The most distinctive residue at this site is a lysine flanked by two methionines, the motif that carries biotin in this protein family. The target is the biotin carboxyl carrier protein of acetyl-CoA carboxylase from Chloroflexota, and the design is an 86-residue minibinder. All structures and binding verdicts here come from computation, not experiment.

Target sequence: MDQVVRRFTLILDGQRHEVEWEGDRVLVNGQPFAVEFPEEGVVVVDGRRHEVEVREREALVDGIAHTYQVDGLEEQGPEAAPAPRSGDQRPMPSGADAVTAIMPGKIIQVLVEEGQEVQAGQVVCVLEAMKMQNELRAPRAGKVVQVRVRPGQDVELGEVLVALE

Starting binder: SPSWEAARREMVAFFEREIAEAGPEEAEMLRMFREMTVRLFDREVRAAREAGDEERAEGYARYINYQAEYVFEQMYERMRERRRRQ

Predicted structure:
């Protein structure tokens, strides 16, 4: 038994489902299903093939759209994000004047304020997307001139979150 | 070819390689991440190019690759840490 077990609540089309996922086995409200992912966009559940496309707030299953929300996935708040790469000595990209959302999601934390000095690689906010909390970092040293988001706010792809001077 | 075009090719190649070597759950997450990252890249870089601003196009290309790399490392480290606990 060397499998990682994940437990979360899936709210699908407004209905709550308790999910426990270990390897190729998924329990939904205690009922077990065998799952396989043979190719992109396809899930096999107990031998039955389904075409699935997962979007920001909906999943298309066999062409039918279902709204969804995942609760409890990686919600352990004080889980330290993996330490920034030690000795982050890579040259920082030039020309980046803002931290923007690289995927749509929900802002969980904002770790900087207007007027604050930041360094290259410093975490400025935490974005929940793809069932994970993702740290977004300052691309260069600079002064924060604008914070455009708050915890709990939904953001779209490419939305400016923090502007640097 | 322009450096942002080479950066795009390298980014896509990186995702394809990592997806091919990943487990099923990780591959699905990486495909979604690739899709969003490429979409953002193409939109922002092309907008800068159409405005004639090559410096901004290169800056956005480097920024997007920079953030994508950090997010990927974060995902990878979390998966590795979970495996160590088994």
């Amino acid at each position: 038994m060397d499998q990682v077990v994940r437990r979360f609540t899936l709210i699908l089309d407004g209905q709550r489902h308790e999910v426990e996922w270990e390897g190729d086995r998924v329990l939904v409200n205690g009922q077990p299903f065998a799952v396989e992912f043979p190719e992109e966009g396809v899930v096999v559940v107990d031998g039955r093939r389904h075409e699935v496309e997962v979007r920001e707030r909906e999943a298309l299953v066999d062409g039918i759209a279902h709204t969804y929300q995942v609760d409890g996935l990686e919600e352990q708040g004080p889980e330290a994000a993996p330490a920034p790469r030690s000795g982050d000595q890579r040259p920082m990209p030039s020309g980046a004047d803002a931290v923007t959302a690289i995927m749509p999601g929900k802002i969980i934390q904002v770790l900087v304020e207007e007027g604050q000095e930041v360094q290259a690689g410093q975490v400025v906010c935490v974005l929940e997307a793809m069932k994970m909390q993702n740290e977004l970092r300052a691309p260069r040293a600079g002064k924060v001139v604008q914070v455009r988001v708050r915890p709990g706010q939904d953001v779209e792809l490419g939305e400016v979150l923090v502007a640097l001077e | 070819s322009p450096s942002w075009e080479a950066a795009r090719r390298e980014m896509v190649a990186f995702f394809e390689r990592e997806i091919a070597e990943a487990g099923p759950e990780e591959a699905e997450m990486l495909r979604m991440f690739r899709e969003m990252t490429v979409r953002l890249f193409d939109r922002e870089v092309r907008a800068a190019r159409e405005a004639g601003d090559e410096e901004r196009a290169e800056g956005y290309a480097r920024y997007i690759n920079y953030q994508a790399e950090y997010v990927f490392e974060q995902m990878y480290e979390r998966m590795r840490e979970r495996r160590r606990r088994q």

Initially, binder helix 2 lies against the target's loop residues Ile102, Met103, Pro104, Met130, Met132 and Leu157. Helix 3 follows the target strand from Met132 to Arg137 and reaches Thr100 and Pro139. Mutations are always in the binder, and each step is compared with the running best.

## Step 1: Ala7→Tyr and Arg78→Gln

With Ala7→Tyr and Arg78→Gln, the modelled interface improves. Position 7, in helix 1, has no steady target contact before or after. In helix 3, Gln78 keeps the arginine's packing against target Met132 and adds a hydrogen bond to the backbone of target Gln133, a natural job for an amide. The pose shifts, and binder Met75 and Met79 gain contacts with target Met103 and Met132, respectively. Gln78 is the likelier contributor, though it is not tested alone. Both mutations enter the running best.

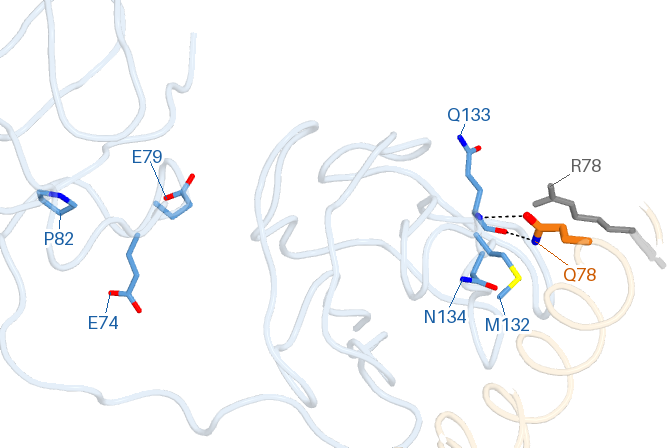
Arg78→Gln beside target Met132, Gln133 and Asn134, with the old side chain gray, the new one orange and target residues blue. The close-ups each come from a single predicted structure, whose polar contacts are dashed; the description keeps to bonds found in a majority of the models.

## Step 2: Tyr63→Ala and Gln67→Ile

Tyr63→Ala with Gln67→Ile makes a far poorer predicted binder. In helix 3, Tyr63 covers target Gly95, Val99, Thr100 and Pro139 and hydrogen-bonds to the Thr100 backbone. Gln67 rests on target Ile102 and Leu136 while bonding to the Arg137 backbone. Neither new side chain can hydrogen-bond, which may be why no reliable pose emerges. The pair is dropped.

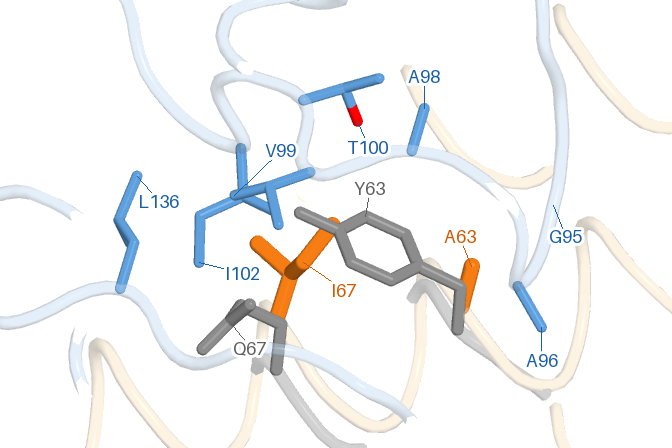
Tyr63→Ala and Gln67→Ile laid onto the earlier pose, near target Val99, Thr100, Ile102 and Leu136.

## Step 3: Gln67→Tyr and Gln78→Val

Gln67→Tyr plus Gln78→Val is predicted to impair binding severely. Both glutamines bond to the backbone of the same target strand, at Arg137 and Gln133. Valine has no polar group, and tyrosine probably holds its hydroxyl too far out to substitute. The variant cannot be placed confidently and is discarded.

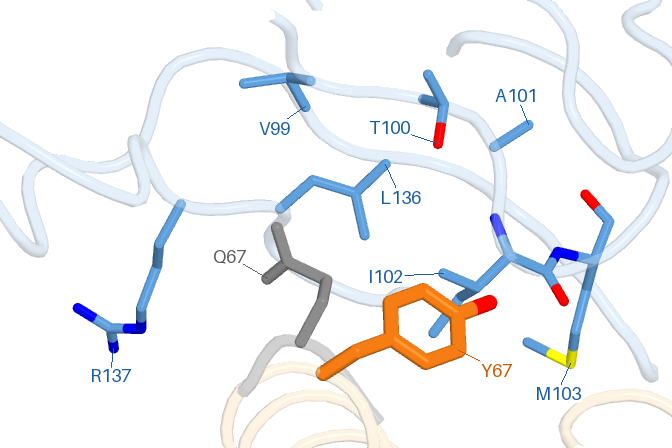
Gln67→Tyr laid onto the earlier pose, near target Ile102, Leu136 and Arg137.

## Step 4: Tyr63→Leu and Gln67→Met

After Tyr63→Leu and Gln67→Met, the modelled interface deteriorates sharply. These side chains offer hydrophobic bulk but cannot replace the bonds to the target backbone at Thr100 and Arg137. Again there is no dependable pose, suggesting that packing alone is insufficient here. The running best stands.

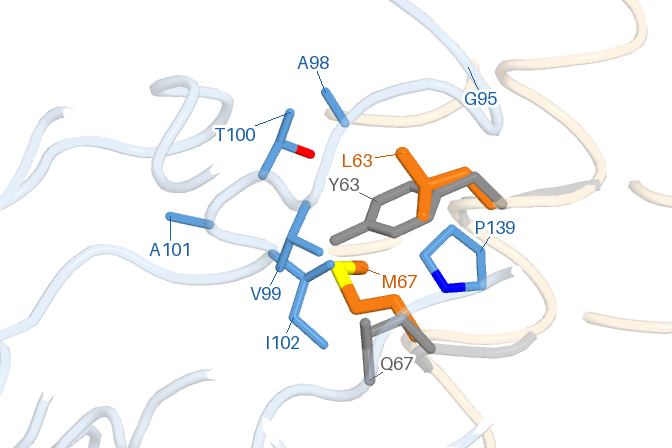
Tyr63→Leu and Gln67→Met laid onto the earlier pose, near target Val99, Thr100, Ile102 and Pro139.

## Step 5: Glu69→Gln

Glu69→Gln yields a better predicted binder. This helix 3 position makes no steady target contact in either form, so the effect of removing its charge is presumably indirect. Neighbouring Tyr70 gains a hydrogen bond to target Arg137, while binder Tyr66 loses its packing on target Pro139. That trade does not clearly explain the gain. Gln69 is carried forward.

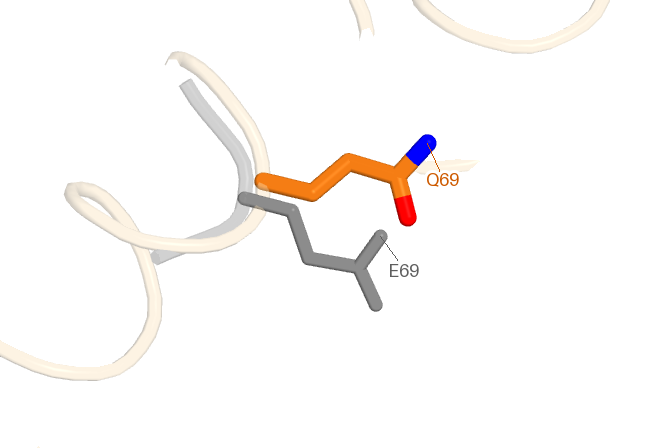
Glu69→Gln, with no target residue close enough to be drawn.

## Step 6: Met75→Lys

Met75→Lys is predicted to weaken binding greatly. Met75, in helix 3, packs against target Met103 and Met132. Lysine is similarly long and flexible, but would likely push a charge into this hydrophobic cluster. No trustworthy pose remains, and Met75 stays.

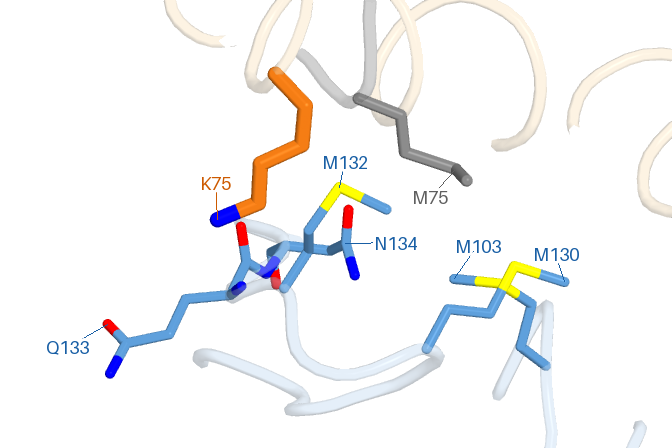
Met75→Lys laid onto the earlier pose, near target Met103, Met130 and Met132.

## Step 7: Met29→Tyr and Gln78→Arg

Combining Met29→Tyr with Gln78→Arg gives a much poorer predicted binder, with no reliable pose. Met29, in helix 2, touches target Met130, where a rigid ring may fit badly. Arg78 restores a residue that lacked the bond to target Gln133. The starting design held a pose with Arg78, which casts suspicion on Tyr29 without proving it responsible. Neither is kept.

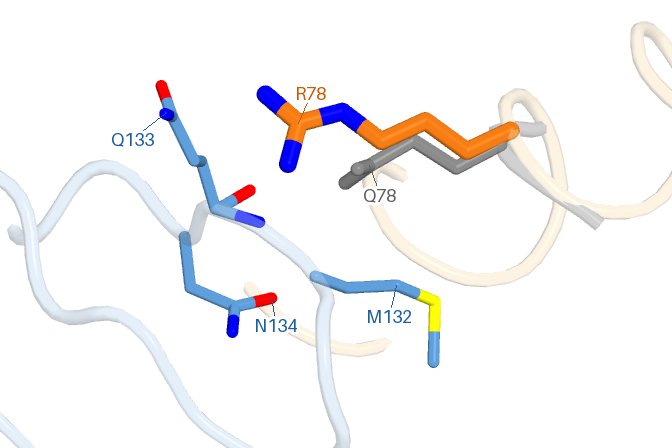
Gln78→Arg laid onto the earlier pose, beside target Met132, Gln133 and Asn134.

## Step 8: Arg62→Tyr and Met79→Leu

With Arg62→Tyr and Met79→Leu, the modelled interface improves greatly. Arg62, in helix 3, only grazes target Ala96. Tyr62 packs against target Met92, Pro93 and Pro139 and hydrogen-bonds to the Pro139 backbone; aromatic rings sit well against prolines. Further along the helix, Leu79 preserves the contact with target Met132.

The pose shifts, letting binder Glu55 bond to target Ser94 and binder Glu58 rest on target Pro93, although the bond from binder Tyr70 to target Arg137 disappears. The contacts point to Tyr62, but the two effects are not separated. Both mutations join the running best.

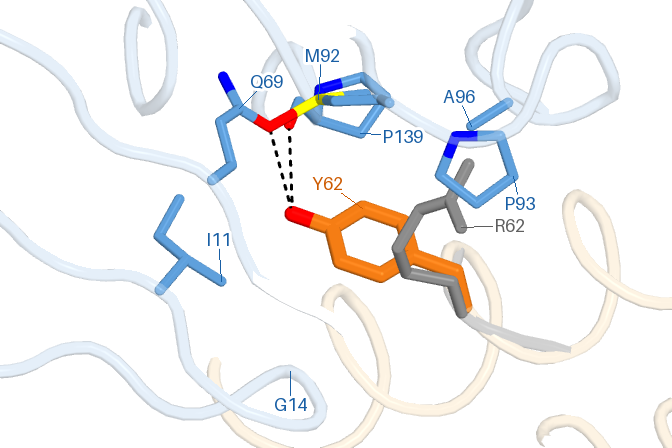
Arg62→Tyr, with the old binder laid onto the new pose, near target Met92, Pro93, Ala96 and Pro139.

## Step 9: Ala22→Leu and Val38→Ile

Ala22→Leu and Val38→Ile together are predicted to impair binding. Neither loop position 22 nor helix 2 position 38 steadily touches the target, before or after. The pose moves and binder Glu55 loses its bond to target Ser94, but the contacts do not reveal why. The pair is set aside.

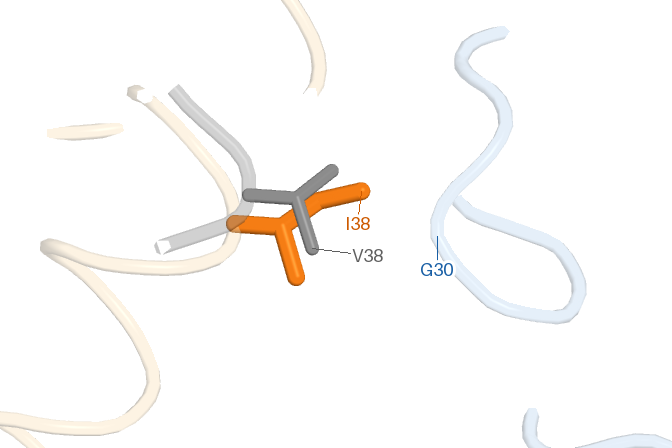
Val38→Ile, with the old binder laid onto the new pose, near target Gly30.

## Step 10: Phe33→Trp and Tyr66→Leu

Phe33→Trp with Tyr66→Leu makes the modelled interface deteriorate steeply. In helix 2, Phe33 contacts target Ile102 and Met103, whereas the larger Trp33 exchanges Ile102 for Met130. In helix 3, Tyr66 bonds to the backbone of target Gly121 and by now packs on Pro139 again; Leu66 does neither. The shifted pose also loses packing at target Pro93, Ser94 and Asn134. Either mutation could be responsible, and both are dropped.

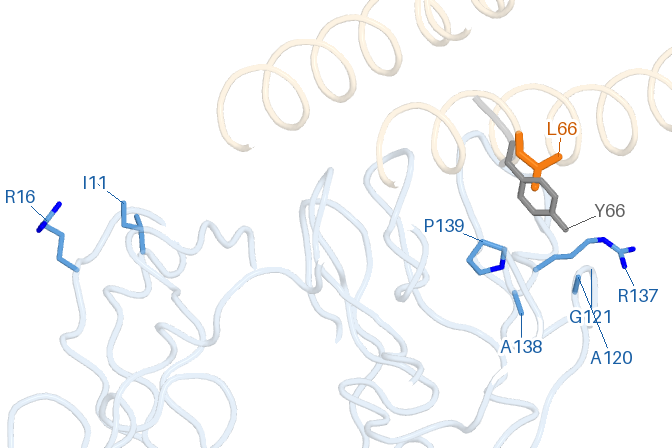
Tyr66→Leu near target Gly121, Arg137 and Pro139.

## Step 11: Tyr62→Gln

Tyr62→Gln produces a far poorer predicted binder. Glutamine keeps none of the ring's contacts with target Met92, Pro93 and Pro139, and binder Glu55 and Glu58 let go of the same target loop at Ser94 and Pro93. Binder Tyr66 and Tyr70 find new contacts that fail to compensate. This single mutation supports Tyr62 as an anchor: like arginine earlier, glutamine is polar but offers no ring. Tyr62 remains.

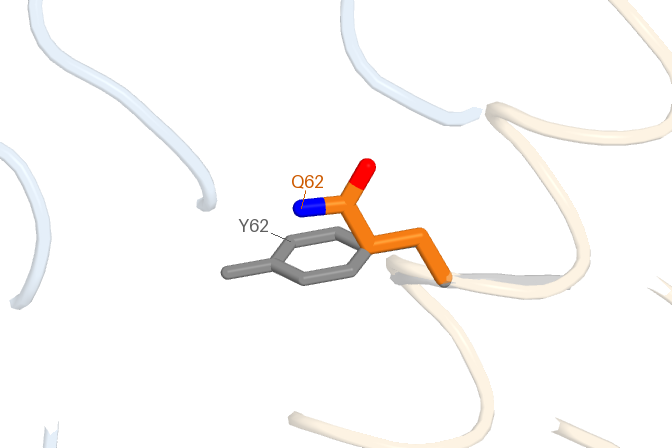
Tyr62→Gln, with the old binder laid onto the new pose and no target residue close enough to be drawn.

## Step 12: Leu79→Glu

With Leu79→Glu, the modelled interface deteriorates. Glutamate still touches target Met132, but a carboxylate probably suits that surface less than leucine or methionine does. As the pose shifts, binder Glu10 forms a salt bridge with target Arg90, while packing at target Met130 and Ser94 is lost. Leu79 is retained.

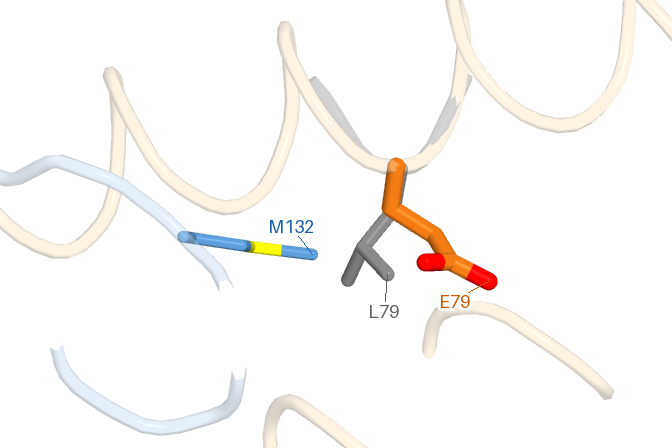
Leu79→Glu, with the old binder laid onto the new pose, beside target Met132.

## Step 13: Asn65→Glu and Gln78→Met

Asn65→Glu plus Gln78→Met is a poorer predicted binder. Position 65, in helix 3, goes from no steady contact to brushing target Arg90. Met78 still packs on target Met132 but cannot bond to the Gln133 backbone. That missing bond is a plausible cause, consistent with the valine and arginine variants, though the pose also moves. Neither mutation is adopted.

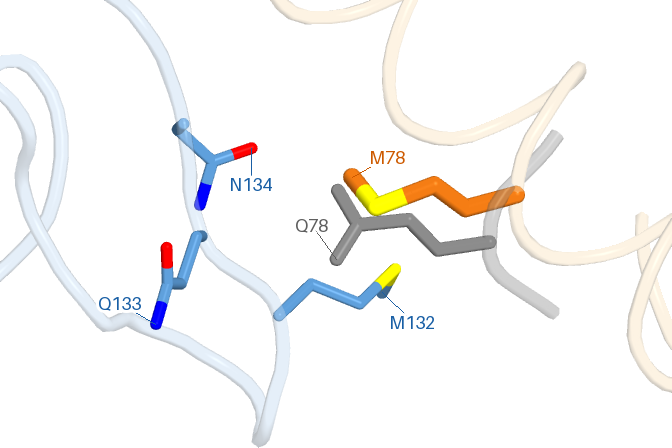
Gln78→Met beside target Met132, Gln133 and Asn134.

## Step 14: Tyr63→Asn and Gln67→Asn

Tyr63→Asn and Gln67→Asn are together predicted to impair binding. Asn63 keeps target Pro139 and bonds to the Ala98 backbone, but gives up Val99 and Thr100. Asn67 retains the backbone bond to target Arg137 and the packing on Leu136, but loses Ile102. Contacts at target Pro93 and Ser94 also vanish. The decline is milder than with the nonpolar pairs, suggesting that hydrogen bonds preserve a pose while longer side chains add packing. The running best is unchanged.

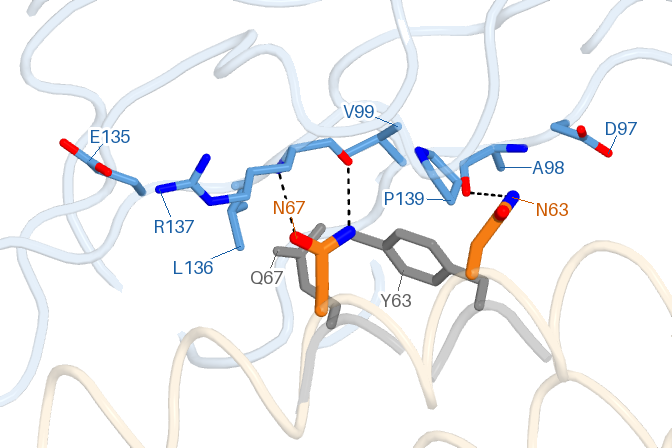
Tyr63→Asn and Gln67→Asn near target Ala98, Val99, Leu136, Arg137 and Pro139.

## Step 15: Gln67→Asn and Tyr70→Asn

Under Gln67→Asn and Tyr70→Asn, the modelled interface deteriorates. Asn67 again bonds to the backbone of target Arg137, this time keeping Ile102 and losing Leu136. The Tyr70 ring packs against target Arg137, which Asn70 scarcely reaches. In the shifted pose, binder Tyr66 also loses its bond to target Gly121. Both replacements seem too short, and neither is kept.

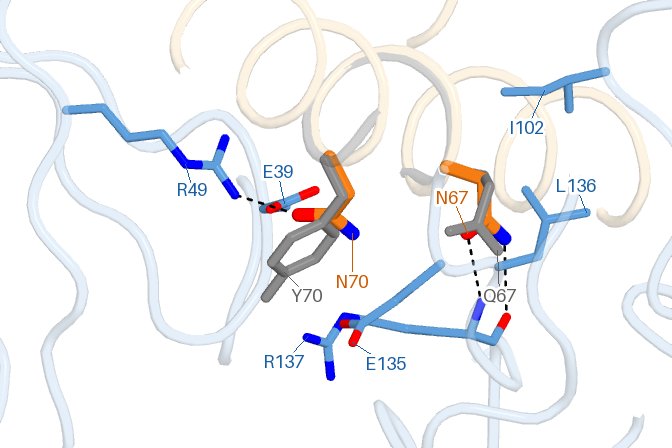
Gln67→Asn and Tyr70→Asn, with the old binder laid onto the new pose, near target Ile102, Leu136 and Arg137.

## What this target wants

The overall best is the step 8 design, carrying Ala7→Tyr, Arg62→Tyr, Glu69→Gln, Arg78→Gln and Met79→Leu. It is a far better predicted binder than the start, with a confidently modelled interface.

Final binder: SPSWEAYRREMVAFFEREIAEAGPEEAEMLRMFREMTVRLFDREVRAAREAGDEERAEGYAYYINYQAQYVFEQMYEQLRERRRRQ

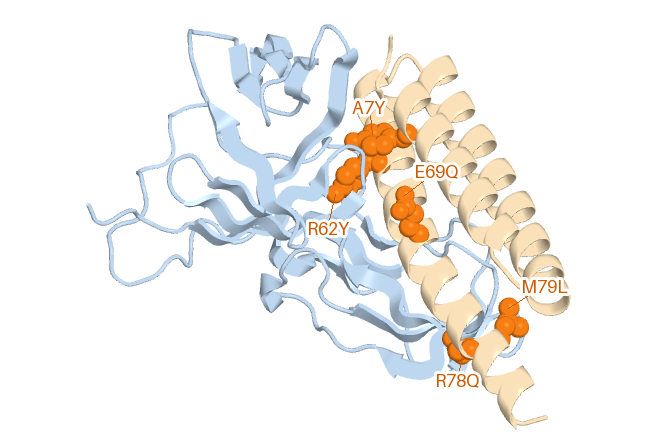
The final complex, with the target pale blue, the binder pale orange and side chains that differ from the start as orange spheres.

The predictions favor amides along the target's exposed strand backbone: binder Gln67, Gln74 and Gln78 bond to target Arg137, Glu135 and Gln133, respectively, though position 74 was never varied. They favor tyrosines around target Pro139, at binder positions 62, 63 and 66, each combining packing with a backbone hydrogen bond. The evidence is clearest for Tyr62, while Tyr70 adds a ring against target Arg137.

For the hydrophobic patch of target Ile102, Met103, Met130, Met132 and Leu157, the models favor nonpolar partners: binder Met29, Phe33, Met75 and Leu79, supported by the unvaried Met32, Met36, Leu40 and Val71. They argue against charges at binder positions 75 and 79. From paired mutations, and so less certainly, they also discourage larger rings at 29 and 33, shorter side chains at 63, 66, 67 and 70, and trading a backbone hydrogen bond for hydrophobic bulk.